Q: The target is menaquinone-dependent protoporphyrinogen IX dehydrogenase from Wohlfahrtiimonas, an enzyme of haem synthesis; the chain may be just one of its domains.
Target sequence: MTALKVLIAYSSRFGHSLKIAETIGNVFTNHHIAVDIYNLEAAVTLPNSMKEYDAVIIIASIRYGKFHKNLHAFIASHKEDLQNCLDVFIPVSLTARKPHKRLLENNHYVNKFLTEVNWQSSKINIMPGALEYPKYNILDRSMIKFIMWMTKGEMDTSKTIDYTDWNQVNLLAQEVYSLLYSKNI
The binder is a 71-residue minibinder.
Starting design: SREERIRRAFREFRRIARDFIEFVERILRRIERKGLEPGDPEYEDAMDELMDAFFFQLEDTAYFLKRLAEA

Predicted starting complex, target first:
């Protein structure tokens, strides 16, 4: 009766990579796979040993051409364990709204990061992200007008612009599920 | 304390602003170095990156102002 166990580690500024992590995690829990969702930006210590996981999925947002420094630290401190399991890297990038930027060879910032940390994950899947503009109940109306002026007018501050292909997220979760049961891991 | 929360918010915002400026500068240097012009695919990619950086800065500025109001 031993269930498979998956770690989903995420790095997210405003929660979009967490939404991806939760979507993937729900596919696994619906198939009776235990899931730990771990916030890379909140802590550096895992709740369990890395060796307890059958797969590790790392979902990280890129902003200003960079990933969060805690992602660098996480890969560096767990590289050996990651090399010995099914490790999946999901970079989340606004530039990936253009399909050609979802190809690793065309995404300069992802390639730069992988070279810097010298990490060869089992699978890499680049996904487009989202922009989230929270409602500004507490913002000065003058600042809202300034933002609107800079964006040339018609920003809907209550709206998320979500470029993520959620069908593709579910298909990736199913693919990882199938790899877990291949018995060749 | 409130004062400590405000100081942390300012430090975070300054770091992000520096990241923004450095990123924009790298993009502008790339355009100049390669002689990119409107219509070139690499110019359009660079302009998309610039626009994304400004949208990220809008998000980060709104968050900073929210933290100040809540501090």
């Amino acid at each position: 009766m031993t269930a498979l166990k998956v770690l989903i580690a995420y790095s997210s500024r405003f929660g979009h990579s967490l939404k991806i992590a939760e979507t993937i995690g729900n596919v696994f829990t619906n198939h009776h796979i235990a899931v730990d969702i771990y916030n890379l930006e909140a802590a550096v210590t895992l709740p369990n040993s890395m060796k307890e996981y059958d797969a590790v999925i790392i979902i990280a947002s890129i902003r200003y051409g960079k990933f969060h420094k805690n992602l660098h630290a996480f890969i560096a401190s767990h590289k050996e364990d990651l090399q010995n399991c099914l490790d999946v890297f999901i970079p989340v990038s606004l530039t990936a709204r253009k399909p050609h930027k979802r190809l690793l060879e065309n995404n300069h910032y992802v390639n730069k990061f992988l070279t810097e940390v010298n990490w060869q994950s089992s699978k890499i899947n680049i996904m487009p992200g989202a922009l989230e503009y929270p409602k500004y109940n507490i913002l000065d109306r003058s600042m809202i007008k300034f933002i609107m002026w800079m964006t040339k007018g018609e920003m809907d501050t209550s709206k998320t612009i979500d470029y993520t292909d959620w069908n593709q997220v579910n298909l990736l979760a199913q693919e990882v599920y199938s790899l877990l049961y291949s018995k060749n891991i | 304390s409130r004062e400590e929360r405000i100081r942390r918010a300012f430090r975070e915002f300054r770091r992000i602003a520096r990241d923004f400026i450095e990123f924009v500068e790298r993009i502008l240097r790339r355009i100049e170095r390669k002689g990119l012009e409107p219509g070139d695919p690499e110019y359009e990619d660079a302009m998309d990156e610039l626009m994304d950086a400004f949208f990220f800065q809008l998000e980060d500025t709104a968050y900073f102002l929210k933290r100040l109001a809540e501090a």
How does it sit on the target?

A: In the model, two binder helices lie against the target. On helix 1, I16, D19, F20 and F23 gather around the target's Y64, with F23 also touching G65 and Y109. On helix 2, F56 packs on R63, Y64 and L94, while F55, Y63 and L65 meet L131, the R13/F14 pair and M143. Acids line both helices and face a basic surface: E12 pairs with R13, D19 with K66, D45 and D48 with K98, D52 with R97, and E59 and D60 with R63. Nothing here has been tested at the bench: the structures and every effect on binding come from a model.

Q: The first step is on helix 1: E to D at position 12. Does it make this a weaker binder of the target?

A: No, predicted binding is unchanged, and the parent sequence keeps E12. E12 forms a salt bridge with the target's R13; D12 has no steady contact with the target. Aspartate carries the same charge on a shorter side chain, so it may simply fall short, and this salt bridge seems to add little.

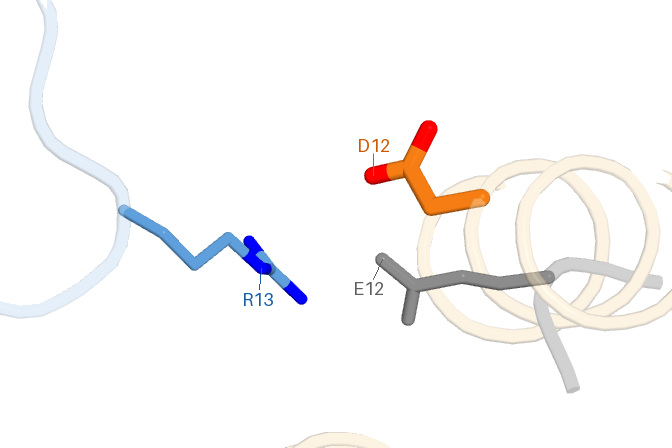
E to D at position 12 of the binder, old side chain gray and new one orange, with the target's R13 in blue. The close-ups each come from a single predicted structure, whose polar contacts are dashed; some don't hold up in repeat predictions, and the text doesn't count them.

Q: Near the end of helix 2, take L to V at position 65. Is that variant a stronger or weaker binder than the parent sequence?

A: Neither; it is predicted to be about on par, so L65 stays. The leucine packs on the target's M143, and the smaller valine makes no steady contact. That contact probably matters little at this end of the helix.

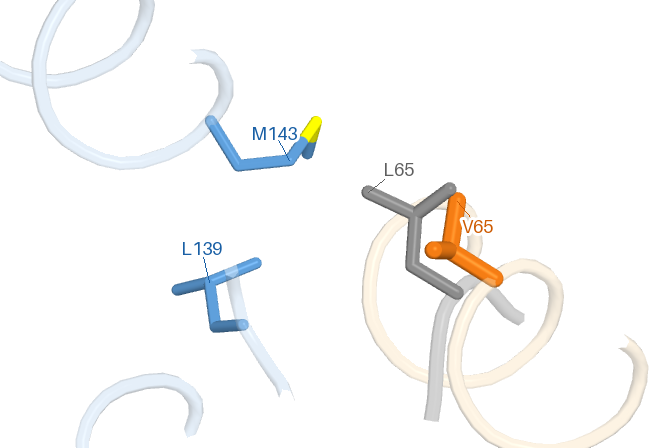
L to V at position 65 of the binder, with the target's L139 and M143.

Q: Next, D to N at position 48, on helix 2 facing the target's lysines. Would you keep the variant or drop it?

A: Either way; binding isn't predicted to shift, and the parent sequence retains D48. The aspartate has a salt bridge with K98. Asparagine, being neutral, cannot form one and only grazes R97 and K98. Binder D45 picks up a hydrogen bond to the target's H100, which may help to offset the loss.

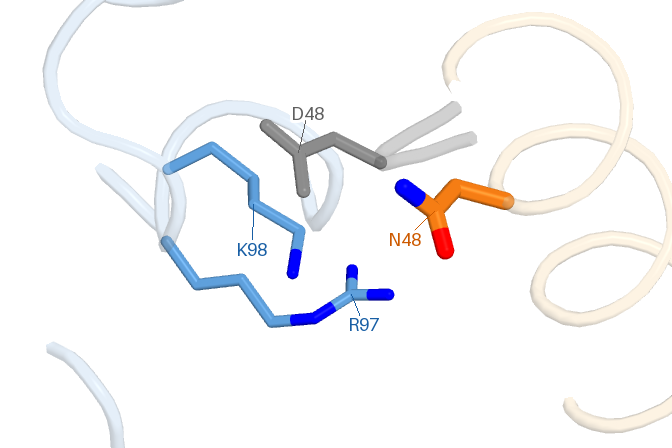
D to N at position 48 of the binder, with the target's R97 and K98.

Q: Categorise Q to L at position 57, in the middle of helix 2: affinity-enhancing, affinity-reducing or affinity-neutral?

A: Affinity-enhancing, by prediction, so L57 joins the parent sequence. Q57 bonds to the target's Y64 twice over, through its backbone and through its side chain. Leucine gives up the side-chain bond but keeps the backbone one, and D45 gains a hydrogen bond to H100. Perhaps a greasy side chain suits this spot better than a polar one, though the contacts list no new packing by L57 itself.

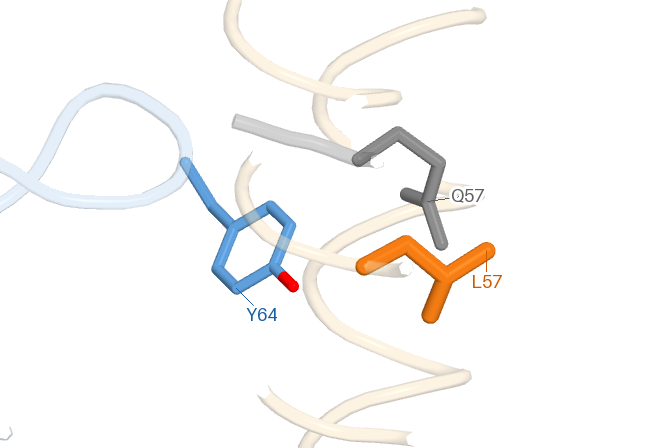
Q to L at position 57 of the binder, with the target's Y64.

Q: With L57 in place, would ordering Y to L at position 63, further along helix 2, give me a better binder than I have now?

A: No, an equivalent one as far as the model can tell, and Y63 stays. The tyrosine packs on the target's R13 and F14; leucine keeps only F14. Since leucine is also hydrophobic, that remaining contact may be enough. Elsewhere, binder M51 gains packing on M150, while R67 comes close to R13, a like charge.

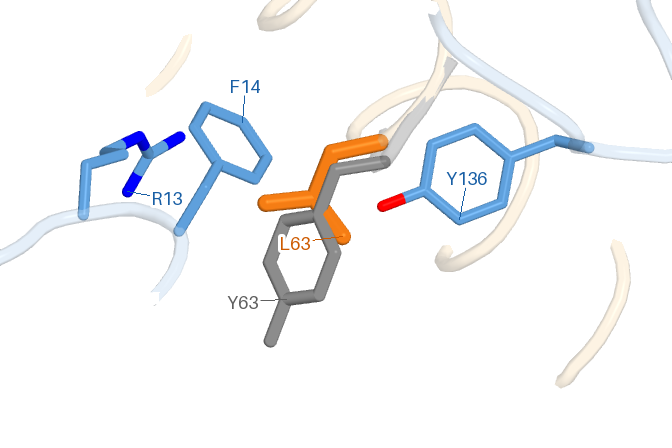
Y to L at position 63 of the binder, with the target's R13, F14 and Y136.

Q: Now three helix 2 substitutions together: A to M at position 53, F to Q at position 56 and L to A at position 58. Keep or toss, binding-wise?

A: Toss; binding is predicted to worsen, so the parent sequence holds. M53 packs on Y64, where A53 hardly reached it. Q56 keeps the backbone hydrogen bonds to R63 and Y64 but loses F56's packing on L94. A58 trades L58's contact with M143 for one with Y133. New salt bridges from E22 to K66 and E49 to K101 don't rescue it. Lost hydrophobic surface at 56 and 58 is a plausible cause, but the three changes can't be separated.

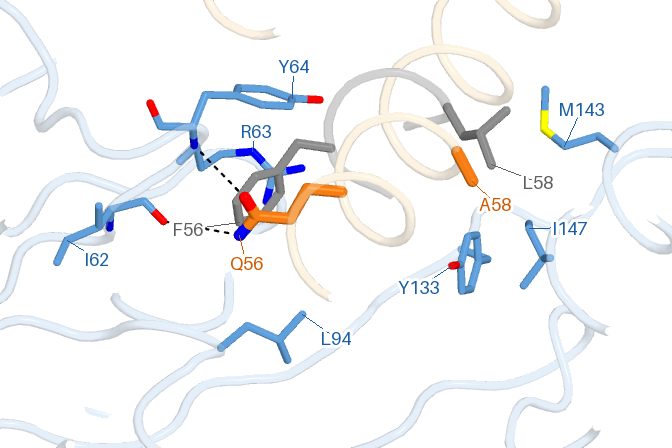
F to Q at position 56 and L to A at position 58 of the binder, with the target's I62, R63, Y64, L94, Y133, M143 and I147.

Q: Does F to L at position 55, also on helix 2, make this a weaker binder?

A: No, binding is predicted to stay level, and F55 remains. The phenylalanine packs on the target's L131, I147 and M155. Leucine holds L131 and M155, loses I147, and has a backbone hydrogen bond to Y133. One hydrophobic side chain replaces another in greasy surroundings, which probably explains the tolerance.

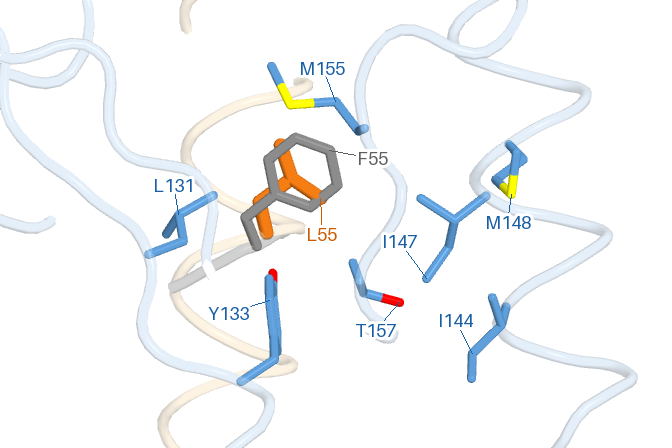
F to L at position 55 of the binder, with the target's L131, Y133, I144, I147, M148, M155 and T157.

Q: Another trio: E to V at position 12, F to Y at position 55 and E to D at position 59. Is that variant stronger or weaker than the parent sequence?

A: Weaker, and by a wide margin in the prediction, so none of the three is taken up. V12 loses the salt bridge with R13, though D12 lost it too at no predicted cost. Y55 gains contacts with L94, Y133 and Y136, and D59 keeps its salt bridge with R63. The losses fall on helix 1: I16 leaves Y64, D19 leaves K66 and R30 drops its bond to Y109. The contacts don't show which substitution is behind that.

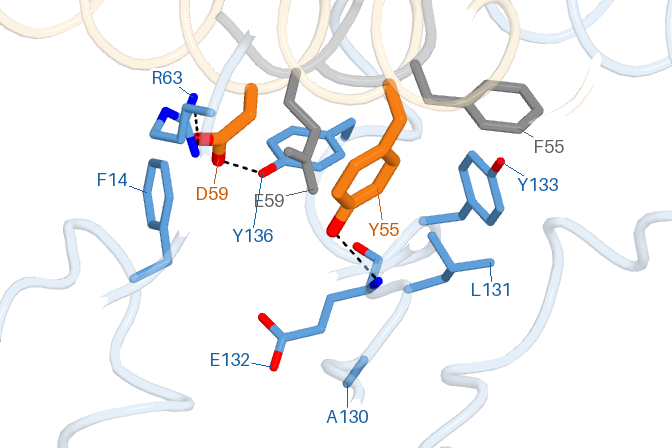
F to Y at position 55 and E to D at position 59 of the binder, with the target's F14, R63, A130, L131, E132, Y133 and Y136.

Q: Then F to Y at position 56, E to G at position 59 and A to S at position 62, all on helix 2. Would you keep them or drop them?

A: Either way; no change in binding is predicted, and the parent sequence carries on as it was. Y56 keeps all of F56's contacts and adds side-chain hydrogen bonds to the backbone of I62 and L94. G59 gives up the salt bridge with R63, and S62 moves from Y136 to Y133. The gains at 56 may balance the loss at 59, but the combined result can't confirm it.

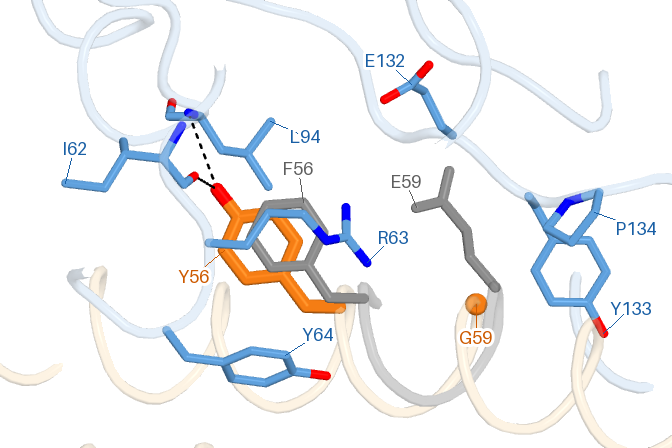
F to Y at position 56 and E to G at position 59 of the binder, with the target's I62, R63, Y64, L94, E132, Y133 and P134.

Q: Categorise F to H at position 56 on its own: enhancing, reducing or neutral?

A: Affinity-neutral, as predicted, and F56 stays. Histidine packs on R63, Y64 and L94 just as phenylalanine does, keeps the backbone hydrogen bonds and adds one from its side chain to R63. Both side chains are flat and aromatic, which probably lets one stand in for the other.

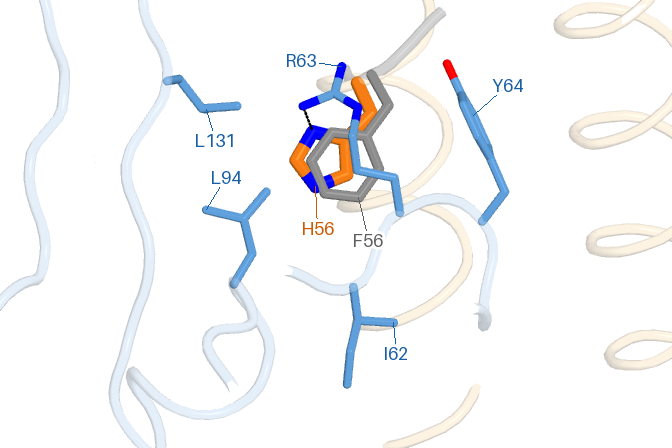
F to H at position 56 of the binder, with the target's I62, R63, Y64, L94 and L131.

Q: Back on helix 1, would ordering F to S at position 23 give me a better binder?

A: No, a far worse one, according to the model, so F23 stays. F23 packs on the target's Y64, G65 and Y109. With serine, the model can't place the complex with any confidence, so there are no new contacts to read. Serine is small and polar, and likely can't replace an aromatic ring between two tyrosines.

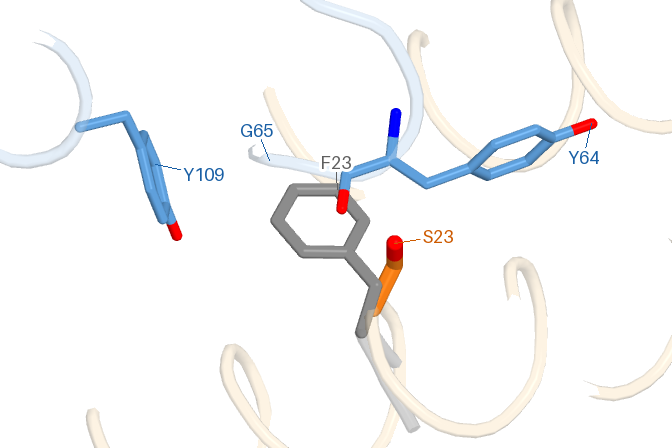
F to S at position 23 of the binder, laid onto the earlier design's pose, with the target's Y64, G65 and Y109.

Q: R to K at position 26, E to H at position 59 and A to D at position 62: keep or toss?

A: Toss; predicted binding worsens, and all three are left out. K26 sits near the target's K112, a like charge. H59 loses the salt bridge with R63 but bonds to the backbone of E132, and D62 packs on P134 and Y136. D45 does gain a salt bridge with K98. The altered charges may be unfavourable overall, but the contacts don't single out a culprit.

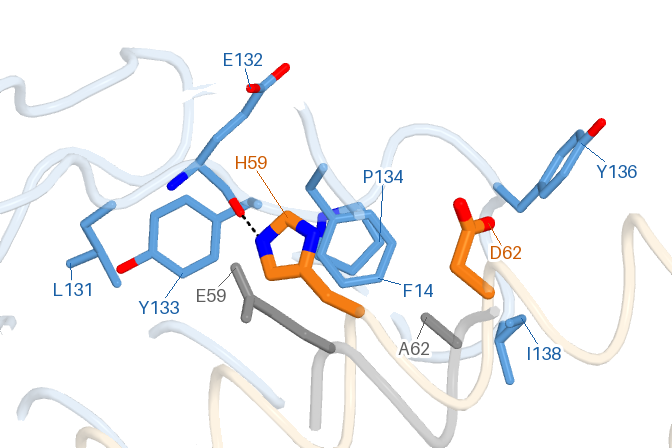
E to H at position 59 and A to D at position 62 of the binder, with the target's F14, L131, E132, Y133, P134, Y136 and I138.

Q: Position 23 again, F to H this time, along with M to Y at position 51 and D to V at position 52 on helix 2. Does this make a weaker binder?

A: No, a stronger one by prediction, and all three enter the parent sequence. H23 still packs on Y64, G65 and Y109, and its side chain adds a hydrogen bond to the backbone of Y64. Y51 packs on T151, as M51 did. V52 gives up D52's salt bridge with R97 but packs on L94 and T95. Histidine's mix of ring and polar groups may suit position 23, though the gain belongs to the trio.

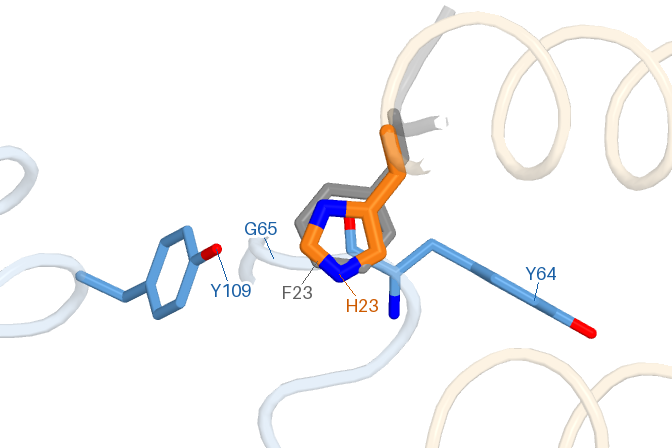
F to H at position 23 of the binder, with the target's Y64, G65 and Y109.

Q: From that new parent, is A to L at position 69, near the tail of helix 2, stronger or weaker?

A: Neither; the model expects it to be on par, so A69 stays. Alanine has no steady contact, while the larger leucine packs on the target's I138. Y51 loses its packing on T151, which may cancel the gain.

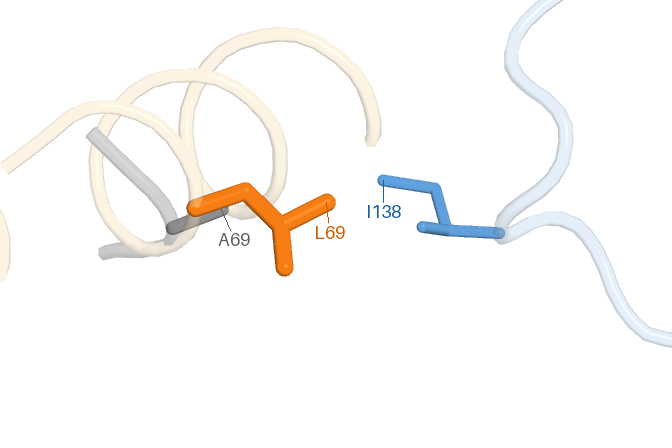
A to L at position 69 of the binder, with the target's I138.

Q: And L to K at position 65: would you keep it or drop it?

A: Either; predicted binding doesn't move, and L65 stays. Leucine only grazes I138, whereas lysine packs on it. Valine made no difference here either, so this position probably carries little weight.

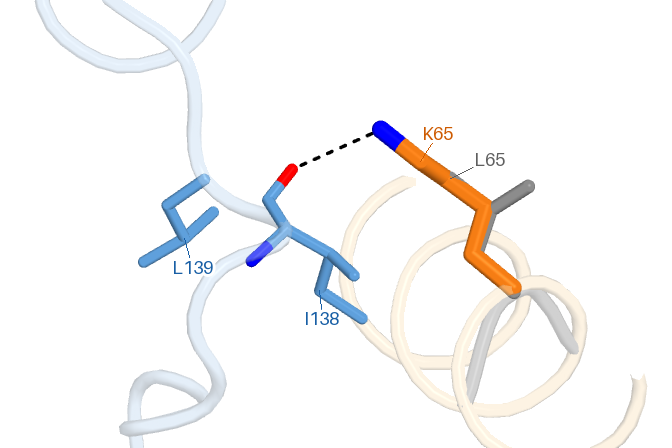
L to K at position 65 of the binder, with the target's I138 and L139.

Q: Which design stands as the best?

A: The parent sequence with H23, Y51, V52 and L57, which is predicted to bind better than the starting design.
Final design: SREERIRRAFREFRRIARDFIEHVERILRRIERKGLEPGDPEYEDAMDELYVAFFFLLEDTAYFLKRLAEA

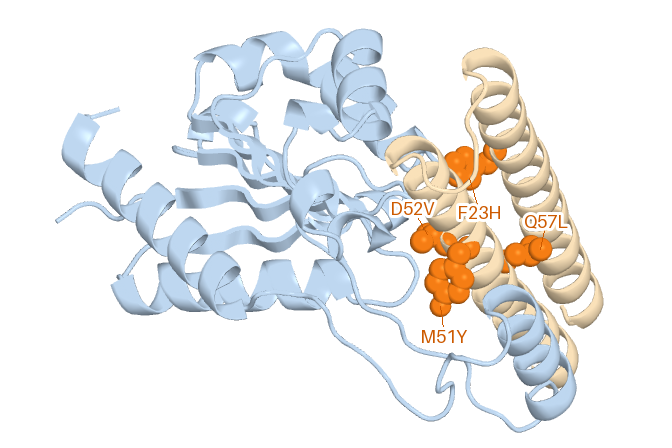
The whole final complex, target pale blue and binder pale orange, with the side chains that differ from the start as orange spheres.

Q: So what does this target want from a binder?

A: The predictions favor an aromatic side chain at position 23, against the target's Y64 and Y109. Phenylalanine serves, histidine arrives in a winning trio, and serine is the clearest thing to avoid. Position 56 also appears to want a ring against R63, Y64 and L94: histidine matches phenylalanine, tyrosine is tolerated in company, and glutamine appears only in a losing group. At 57, leucine is favored over glutamine, the one gain tied to a single substitution.

Y51 and V52 are worth keeping with H23, but their separate shares are unknown. Acids such as D19, D45, E49 and D60 suit the basic and polar surface around K66, K101, Y109 and R63, though none of these four was varied. Single salt bridges can be expendable, as E12 and D48 show. Position 59 is unsettled, since glycine, aspartate and histidine were each tried only in groups. Positions 55 and 63 accept leucine, while 65 and 69 look forgiving. Be wary of trimming hydrophobic side chains at the centre, and of stacking several changes at once, which hides the cause of any loss.